Designing a minibinder against a Bacillus nucleotidyl transferase domain protein

The target is a Bacillus protein containing a polymerase nucleotidyl transferase domain, and the sequence here may cover only one domain of it.

Target sequence: MYNMLKRQYNSIIQEVIRINEEVQRELNLLVQKICETVSSVQKIILFGSHAYGTPNEDSDFDLCIVVNGVGARKREVINRINWGIYDVMETPVDILVYGPEEFQERANRNVTMEHKIALEGKVLYEKY

Starting minibinder, 63 residues: MSEETRKEIIKILEYELREVKKMRFPIVQTQNPSPEQEKLFEILDEISKILHFLIGELKEMEQ

Computed backbone of the complex, before any changes:
């Protein structure tokens, strides 16, 4: 009885490790491709269930991407990124784009998603 | 608020978030959006941010 429970526990741990490694591989490929597609990216932050929730295999990746000089062209930048990641995307990706000043202004307000992203999000890429 | 009610509200908000994402996606892919489509994109973008925030706050209550 005890040895069976220990084997079940070890099997669960190995599956969790495999899933985490696959998620990290996917995120690394996405970060690389995003930065190749849009050279003015300053920061990429993972938020949502994969960052501070309990994700499952059906959960999207939610990415907050801070881009220099984006201005009013958020939709165009998102479209370019979607096309750039199409061939490497395995998990659906939802993308939000901000200019640096816009993101900081919203993050400084107490009751915004950007405040939560700034405090609890997982930074995947930062220029420097 | 009961734990069952809190979980039910989370499920409703998660459903609405998924629907908002579905509505926003085609507009993102449009090459030459109309001014109305641009406005709709901005509205849906803000709605998704609000839904993300509310879901996060409700999940953190853990009651």
């Amino acid at each position: 009885m005890y040895n069976m429970l220990k084997r079940q526990y070890n099997s669960i741990i190995q599956e969790v490790i495999r899933i985490n490694e696959e998620v990290q591989r996917e995120l690394n490929l996405l970060v690389q491709k995003i930065c190749e597609t849009v050279s003015s990216v300053q920061k990429i932050i993972l938020f949502g269930s994969h960052a501070y929730g309990t994700p499952n295999e059906d959960s999207d990746f939610d990415l907050c991407i801070v881009v220099n000089g984006v201005g009013a062209r958020k939709r165009e930048v998102i479209n370019r990124i979607n096309w750039g990641i199409y061939d490497v995307m395995e998990t659906p990706v939802d993308i939000l784009v901000y200019g640096p000043e816009e993101f900081q202004e919203r993050a400084n307000r107490n009751v915004t998603m950007e405040h939560k992203i700034a405090l609890e999000g997982k930074v995947l890429y930062e220029k420097y | 608020m009961s734990e069952e009610t809190r979980k039910e509200i989370i499920k409703i908000l998660e459903y609405e978030l998924r629907e908002v994402k579905k509505m926003r996606f085609p507009i993102v892919q449009t090459q030459n959006p109309s001014p109305e489509q641009e406005k709709l994109f901005e509205i849906l973008d803000e709605i998704s941010k609000i839904l993300h925030f509310l879901i996060g706050e409700l999940k953190e209550m853990e009651q």

The site spans target strand residues such as Asp62, Asp94 and Leu96, helical residues such as Arg75, Ile78, Met113 and Lys116, and nearby loops. All structures and changes in binding are computed by a model that assesses predicted interfaces, and none is measured. Each round mutates the working design, meaning the best binder so far, and is compared with it.

Q: The starting binder has no reliable placement on the target, so its contacts are unknown. What comes of changing glutamine 29 to valine, glutamine 31 to proline, lysine 49 to glutamate and phenylalanine 53 to tyrosine?

A: The variant ranks worse and is dropped. Its placement is also uncertain, so contacts cannot explain why.

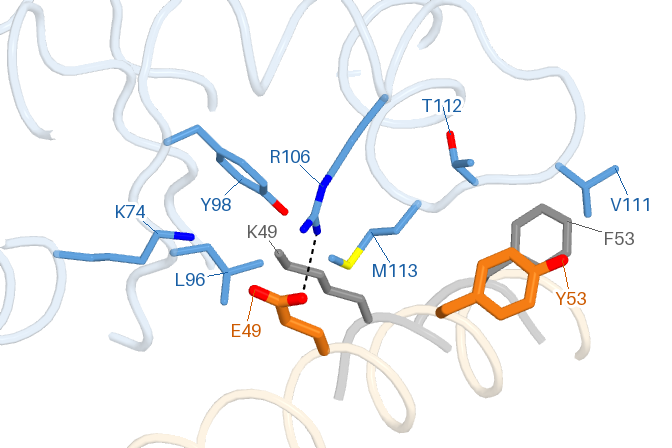
Lysine 49 to glutamate and phenylalanine 53 to tyrosine, old side chains gray and new ones orange, with target residues including Arg106 and Met113 in blue. Dashes in these pictures mark polar contacts in a single prediction; the text counts only contacts that most of the models share.

Q: From the same start, what about arginine 24 to phenylalanine in helix 1, with glutamate 38 to lysine, aspartate 45 to glycine and glutamate 60 to valine in helix 2?

A: Predicted binding is weaker, again with no dependable interface to interpret.

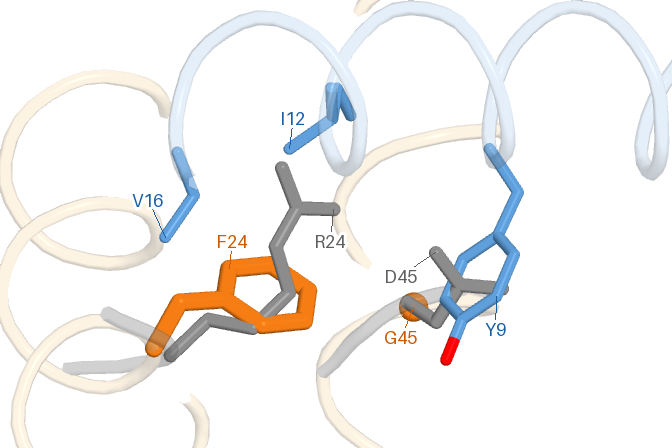
Arginine 24 to phenylalanine and aspartate 45 to glycine, with the old binder overlaid on the new pose and target Tyr9, Ile12 and Val16 drawn.

Q: How does the start respond to changing arginine 24 to tyrosine, serine 48 to proline, lysine 49 to histidine and phenylalanine 53 to leucine?

A: It ranks worse and still finds no settled position. Proline may disturb helix 2, but its effect is not isolated.

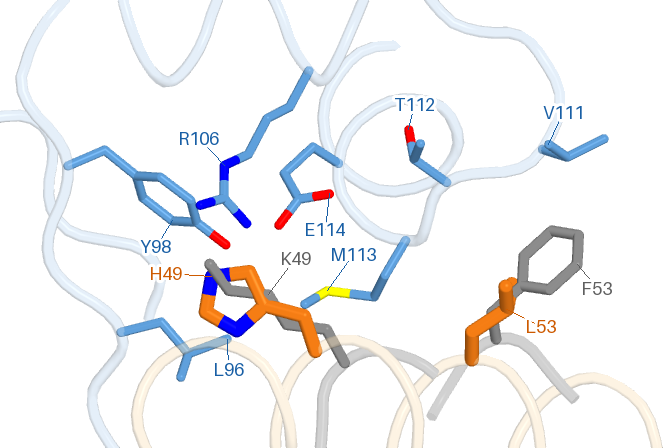
Lysine 49 to histidine and phenylalanine 53 to leucine, with target Tyr98, Met113 and Glu114.

Q: What does serine 48 to leucine, in helix 2 of the start, do alone?

A: Predicted binding is greatly improved, and this becomes the working design. The binder now has a defined position, with Leu48 against target Leu96. A hydrophobic side chain meeting this nonpolar strand residue probably helps seat the helix.

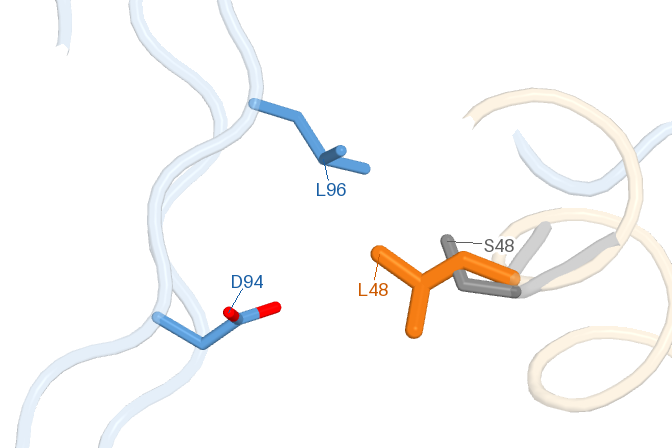
Serine 48 to leucine, with target Asp94 and Leu96.

Q: In binder helix 1, Phe25 grazes target Asn82 and Gln29 hydrogen-bonds to target Asn79. What follows from phenylalanine 25 to serine and glutamine 29 to histidine?

A: The variant is expected to be a weaker binder. Ser25 makes no lasting contact, and His29 only brushes the two asparagines. Losing the hydrogen bond, the aromatic ring or both may be responsible.

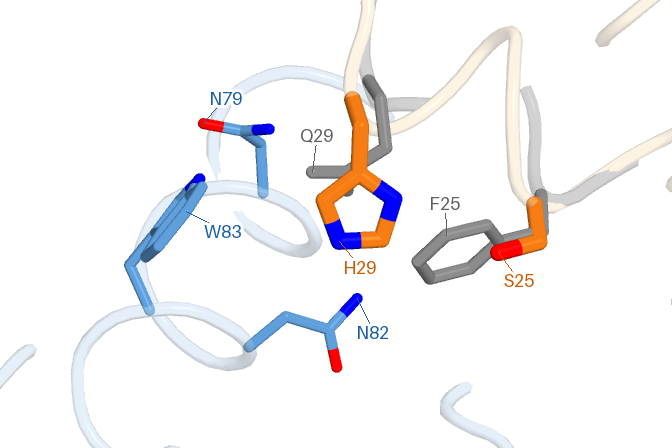
Glutamine 29 to histidine and phenylalanine 25 to serine, with target Asn79, Asn82 and Trp83.

Q: Binder Glu46, in helix 2, forms a salt bridge with target Arg106. What is the effect of glutamate 46 to aspartate?

A: Predicted binding is essentially unchanged, and Glu46 stays. The shorter acid loses the bridge, but binder Lys49 also ceases to sit near the like-charged Arg106, so the effects may cancel.

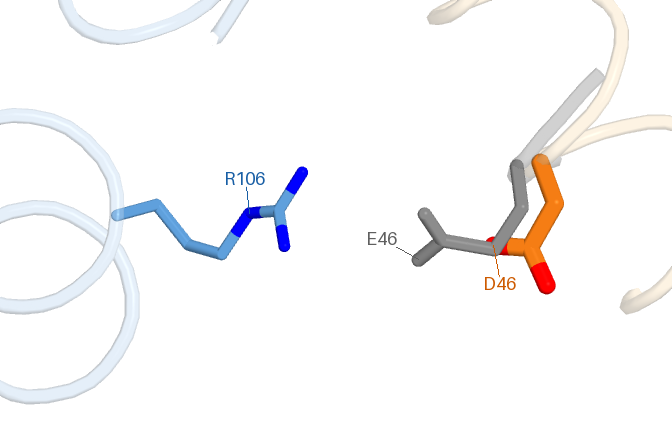
Glutamate 46 to aspartate, with target Arg106.

Q: Further along helix 2, Phe53 rests on target Val111, Thr112 and Met113, while Glu57 pairs with target Lys116. How do phenylalanine 53 to tyrosine and glutamate 57 to glutamine fare?

A: The pair ranks better and is carried forward. Tyr53 covers the same patch, while Gln57 loses its bridge, as does binder Lys49 with target Glu114. These contacts do not explain the gain.

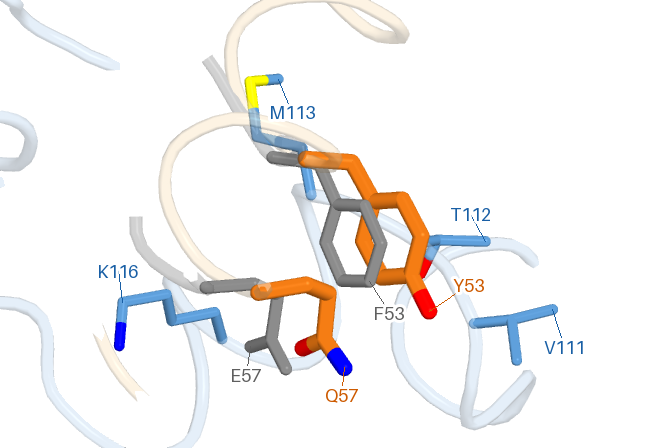
Phenylalanine 53 to tyrosine and glutamate 57 to glutamine, with target Val111, Thr112, Met113 and Lys116.

Q: Binder Gln57 has no regular partner, and Glu60 bridges to target Lys116 while lying near target Glu120. What about glutamine 57 to glutamate with glutamate 60 to aspartate?

A: The variant ranks about the same and is not adopted. Glu57 finds no partner, and Asp60 keeps both the attraction and the nearby like charge, suggesting that either acid serves there.

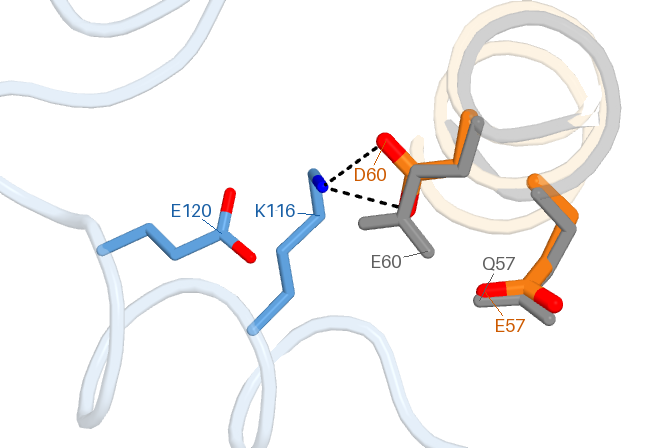
Glutamate 60 to aspartate and glutamine 57 to glutamate, with target Lys116 and Glu120.

Q: In helix 2, Glu38 pairs with target Arg75, and Glu60 with target Lys116. What happens with glutamate 38 to lysine and glutamate 60 to arginine?

A: The design is far less likely to bind, by the model, and loses its clear placement. Both mutations set positive charges opposite positive target residues, so repulsion is plausible at either spot.

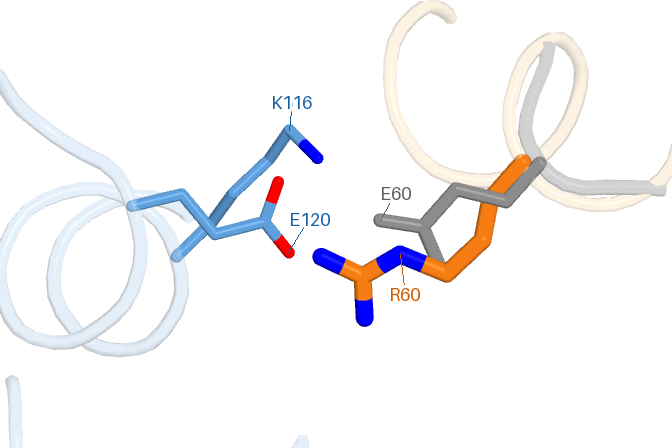
Glutamate 60 to arginine, overlaid on the earlier design's pose, with target Lys116 and Glu120.

Q: In helix 1, Glu3 has no consistent target contact, while Gln29 now touches and hydrogen-bonds to target Asn82. What do glutamate 3 to aspartate and glutamine 29 to valine do?

A: Predicted binding is reduced. Asp3 remains uninvolved, Val29 makes a backbone hydrogen bond to target Asn79, and binder Val28 stops packing against that residue. The cost probably arises around position 29, though the mutations are not separated.

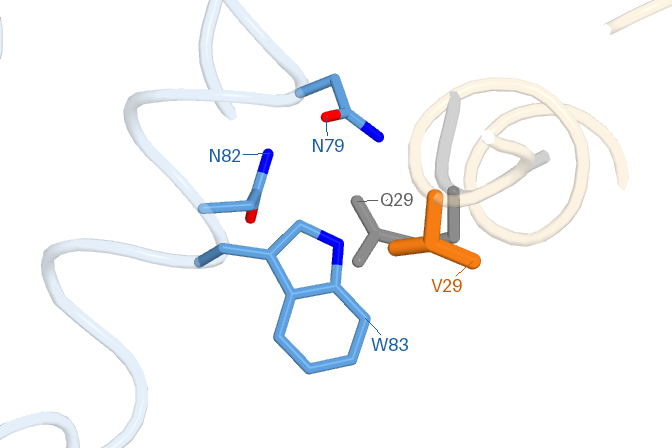
Glutamine 29 to valine, with target Asn79, Asn82 and Trp83.

Q: Binder Arg24 bridges to target Asp94 and hydrogen-bonds to the backbone of target Ile95. Binder Phe25, Glu38 and Leu48 meet target Asn82, Arg75 and Leu96, respectively. What follows from arginine 24 to valine, phenylalanine 25 to tryptophan, glutamate 38 to aspartate and leucine 48 to glutamate?

A: Predicted binding is much weaker, and no trustworthy arrangement remains. Removing the arginine and placing an acid beside target Leu96 and Asp94 are both plausible causes.

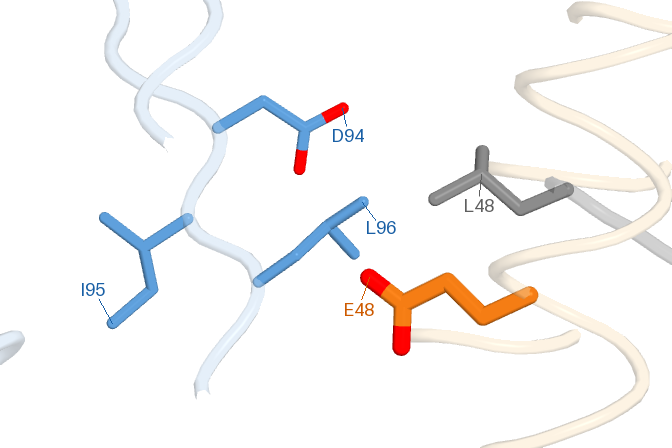
Leucine 48 to glutamate, with target Asp94, Ile95 and Leu96.

Q: Lys21 in helix 1 bridges to target Asp60 and Asp62 and touches target Asp94. Phe41 in helix 2 lies against target Arg75 and Ile78. How do lysine 21 to asparagine and phenylalanine 41 to lysine fare?

A: The variant ranks far worse and cannot be placed reliably. It removes a positive charge from an acidic cluster and swaps a packing ring for a positive charge near an arginine. Either could be costly.

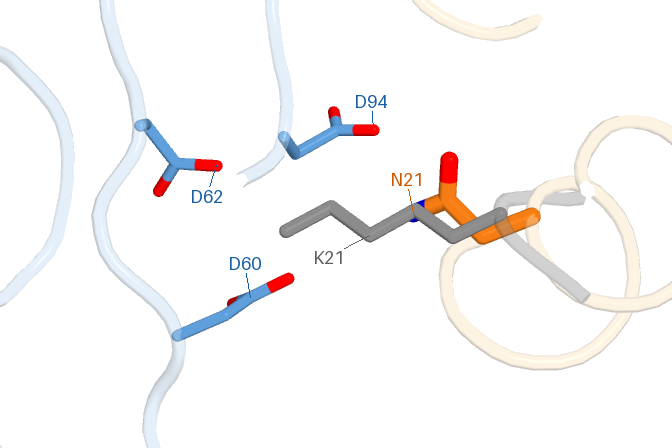
Lysine 21 to asparagine, overlaid on the earlier design's pose, with target Asp60, Asp62 and Asp94.

Q: In helix 2, Asp45 skims target Leu96 and Gly56 has no stable contact. What comes of aspartate 45 to threonine and glycine 56 to serine?

A: This is expected to be a stronger binder and becomes the working design. Thr45 still only skims Leu96, Ser56 meets target Lys116, and binder Lys49 regains its bridge to target Glu114. The added contacts may help, as may replacing a flexible glycine within a helix.

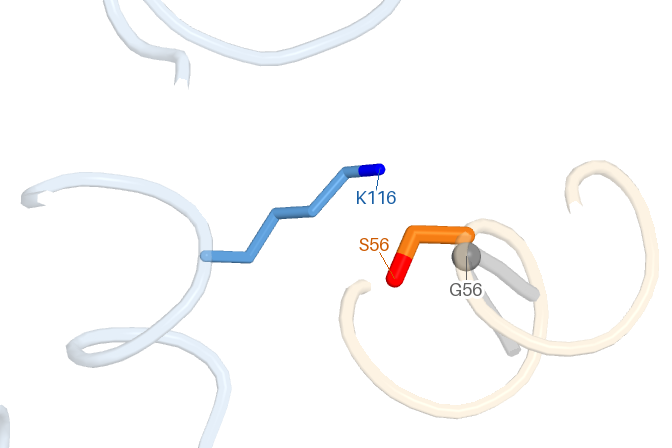
Glycine 56 to serine, with target Lys116.

Q: Binder Gln29 now lightly touches target Asn79, Asn82 and Trp83, and Leu48 sits against target Leu96. What about glutamine 29 to valine with leucine 48 to lysine?

A: The design is less likely to bind, by the model. Val29 makes only faint contacts. Lys48 keeps touching Leu96, joined by binder Lys49, and bridges to target Asp94, but binder Lys21 loses its packing against target Asp60. The new bridge may not repay the cost of partly burying a charge.

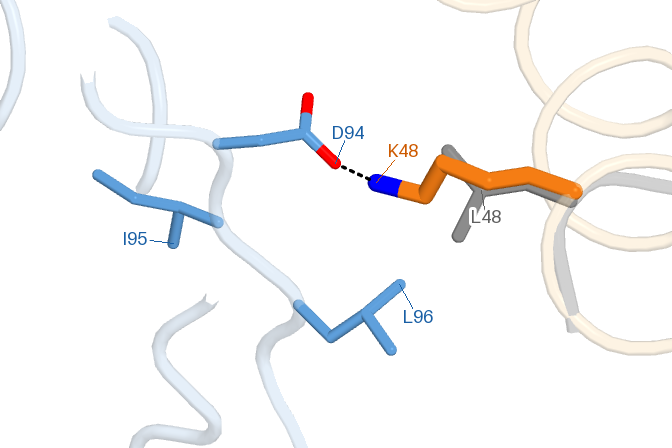
Leucine 48 to lysine, with target Asp94, Ile95 and Leu96.

Q: Binder Lys49 lies against target Tyr98 and Met113 and bridges to target Glu114. Binder Pro26 and Gln57 lack steady partners, and Gln29 keeps its light contacts. What do proline 26 to alanine, glutamine 29 to valine, lysine 49 to leucine and glutamine 57 to glutamate do?

A: Predicted binding is stronger, and all four are kept. Leu49 packs against target Met113 and Glu114, Glu57 bridges to target Lys116, and Ala26 and Val29 make little or no contact. Binder Glu46 regains target Arg106, and Val28 and Tyr53 add packing, although two backbone hydrogen bonds and the Leu48 contact disappear. Nonpolar packing at 49 and a more helix-friendly residue at 26 may contribute, but neither is tested alone.

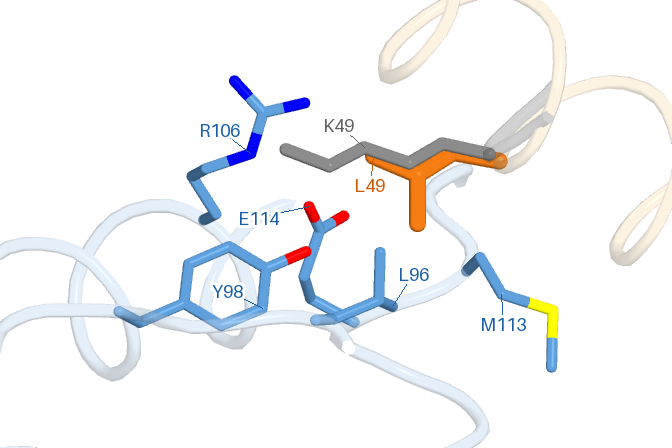
Lysine 49 to leucine, with target Tyr98, Arg106, Met113 and Glu114.

Q: Binder Arg24 still holds target Asp94 and Ile95, and Glu60 pairs with target Lys116. What happens with arginine 24 to tyrosine and glutamate 60 to proline?

A: Predicted binding is sharply reduced. Tyr24 keeps the hydrogen bond to the Ile95 backbone, but both salt bridges vanish, and proline may distort the helix end. New contacts from binder Lys21 to target Asp94 and binder Glu62 to target Thr54 apparently fail to compensate.

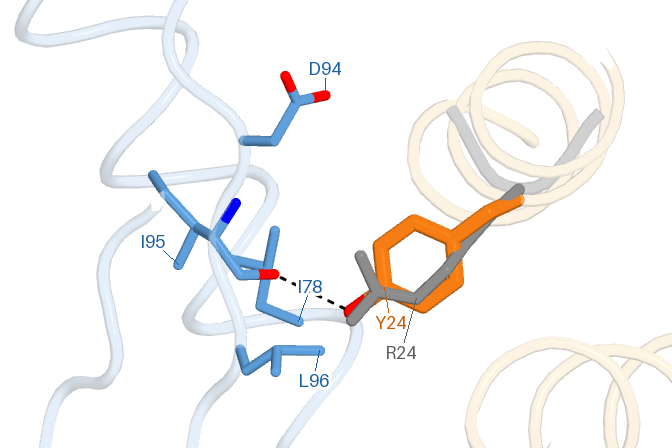
Arginine 24 to tyrosine, with target Ile78, Asp94, Ile95 and Leu96.

Q: In helix 1, Ile27 grazes target Arg75, and Val28 nestles against target Arg75, Ile78 and Asn79. Binder Glu57 and Glu60 share target Lys116. How do isoleucine 27 to aspartate, valine 28 to histidine, glutamate 57 to aspartate and glutamate 60 to tyrosine fare?

A: The variant ranks much worse. Asp27 bridges to Arg75, while His28 leaves that arginine and hydrogen-bonds to target Asn82. Asp57 keeps its bridge but not its packing, and Tyr60 turns to target Tyr52. The losses around Arg75 and Lys116 may outweigh the new polar contacts.

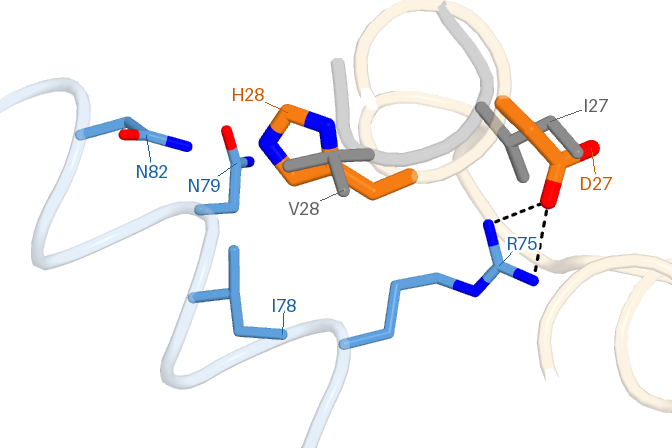
Valine 28 to histidine and isoleucine 27 to aspartate, with target Arg75, Ile78, Asn79 and Asn82.

Q: With binder Arg24 paired to target Asp94 and Glu57 to target Lys116, what follows from arginine 24 to isoleucine and glutamate 57 to arginine?

A: This is expected to be a far weaker binder, and its position becomes uncertain. Isoleucine cannot make the arginine's polar contacts, and Arg57 probably repels Lys116.

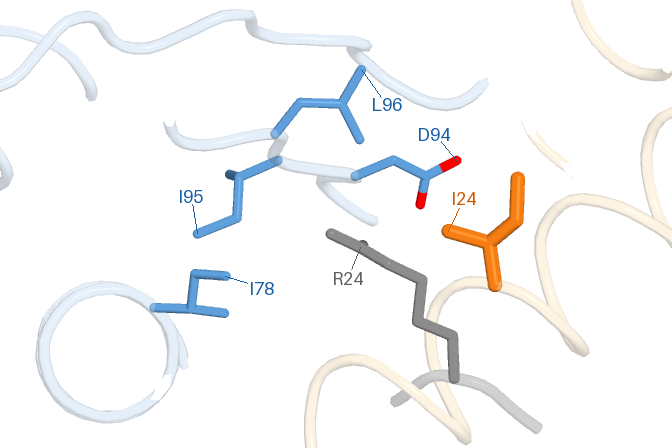
Arginine 24 to isoleucine, with target Ile78, Asp94, Ile95 and Leu96.

The best design comes from the round that introduces Leu49. It ranks far better than the start, has a confidently predicted interface, and carries Ala26, Val29, Thr45, Leu48, Leu49, Tyr53 and Ser56, with position 57 back to glutamate.

Final sequence: MSEETRKEIIKILEYELREVKKMRFAIVVTQNPSPEQEKLFEILTEILLILHYLISELKEMEQ

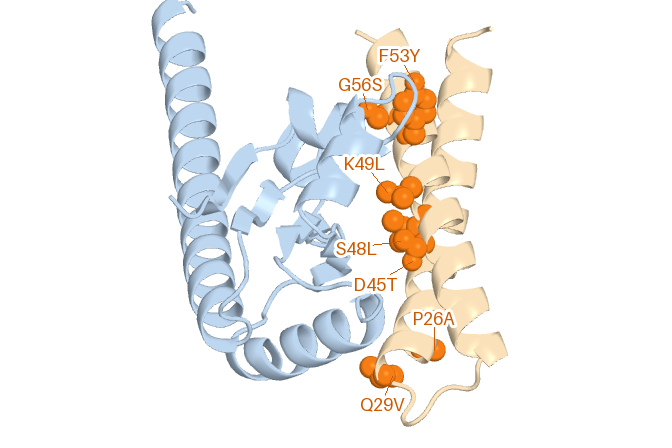
The final complex, with the target pale blue, the binder pale orange and side chains that differ from the start as orange spheres.

The predictions favor matched charges: binder Lys21 and Arg24 facing target Asp60, Asp62 and Asp94, binder Glu38 facing target Arg75, and binder acids at 57 and 60 near target Lys116. Position 57 also tolerates glutamine, and the bridge from position 46 seems dispensable.

They also favor nonpolar and aromatic packing, with binder Val28 and Phe41 against target Arg75 and Ile78, and binder Leu49, His52 and Tyr53 around target Met113. Leucine at binder position 48 gives the only large predicted gain traced to a single mutation, even though its contact later fades. The changes to avoid, judging mostly from combined mutations, are removing the positive charges at 21 and 24, reversing the interface acids, putting charges at 41 or 48, and adding proline to helix 2.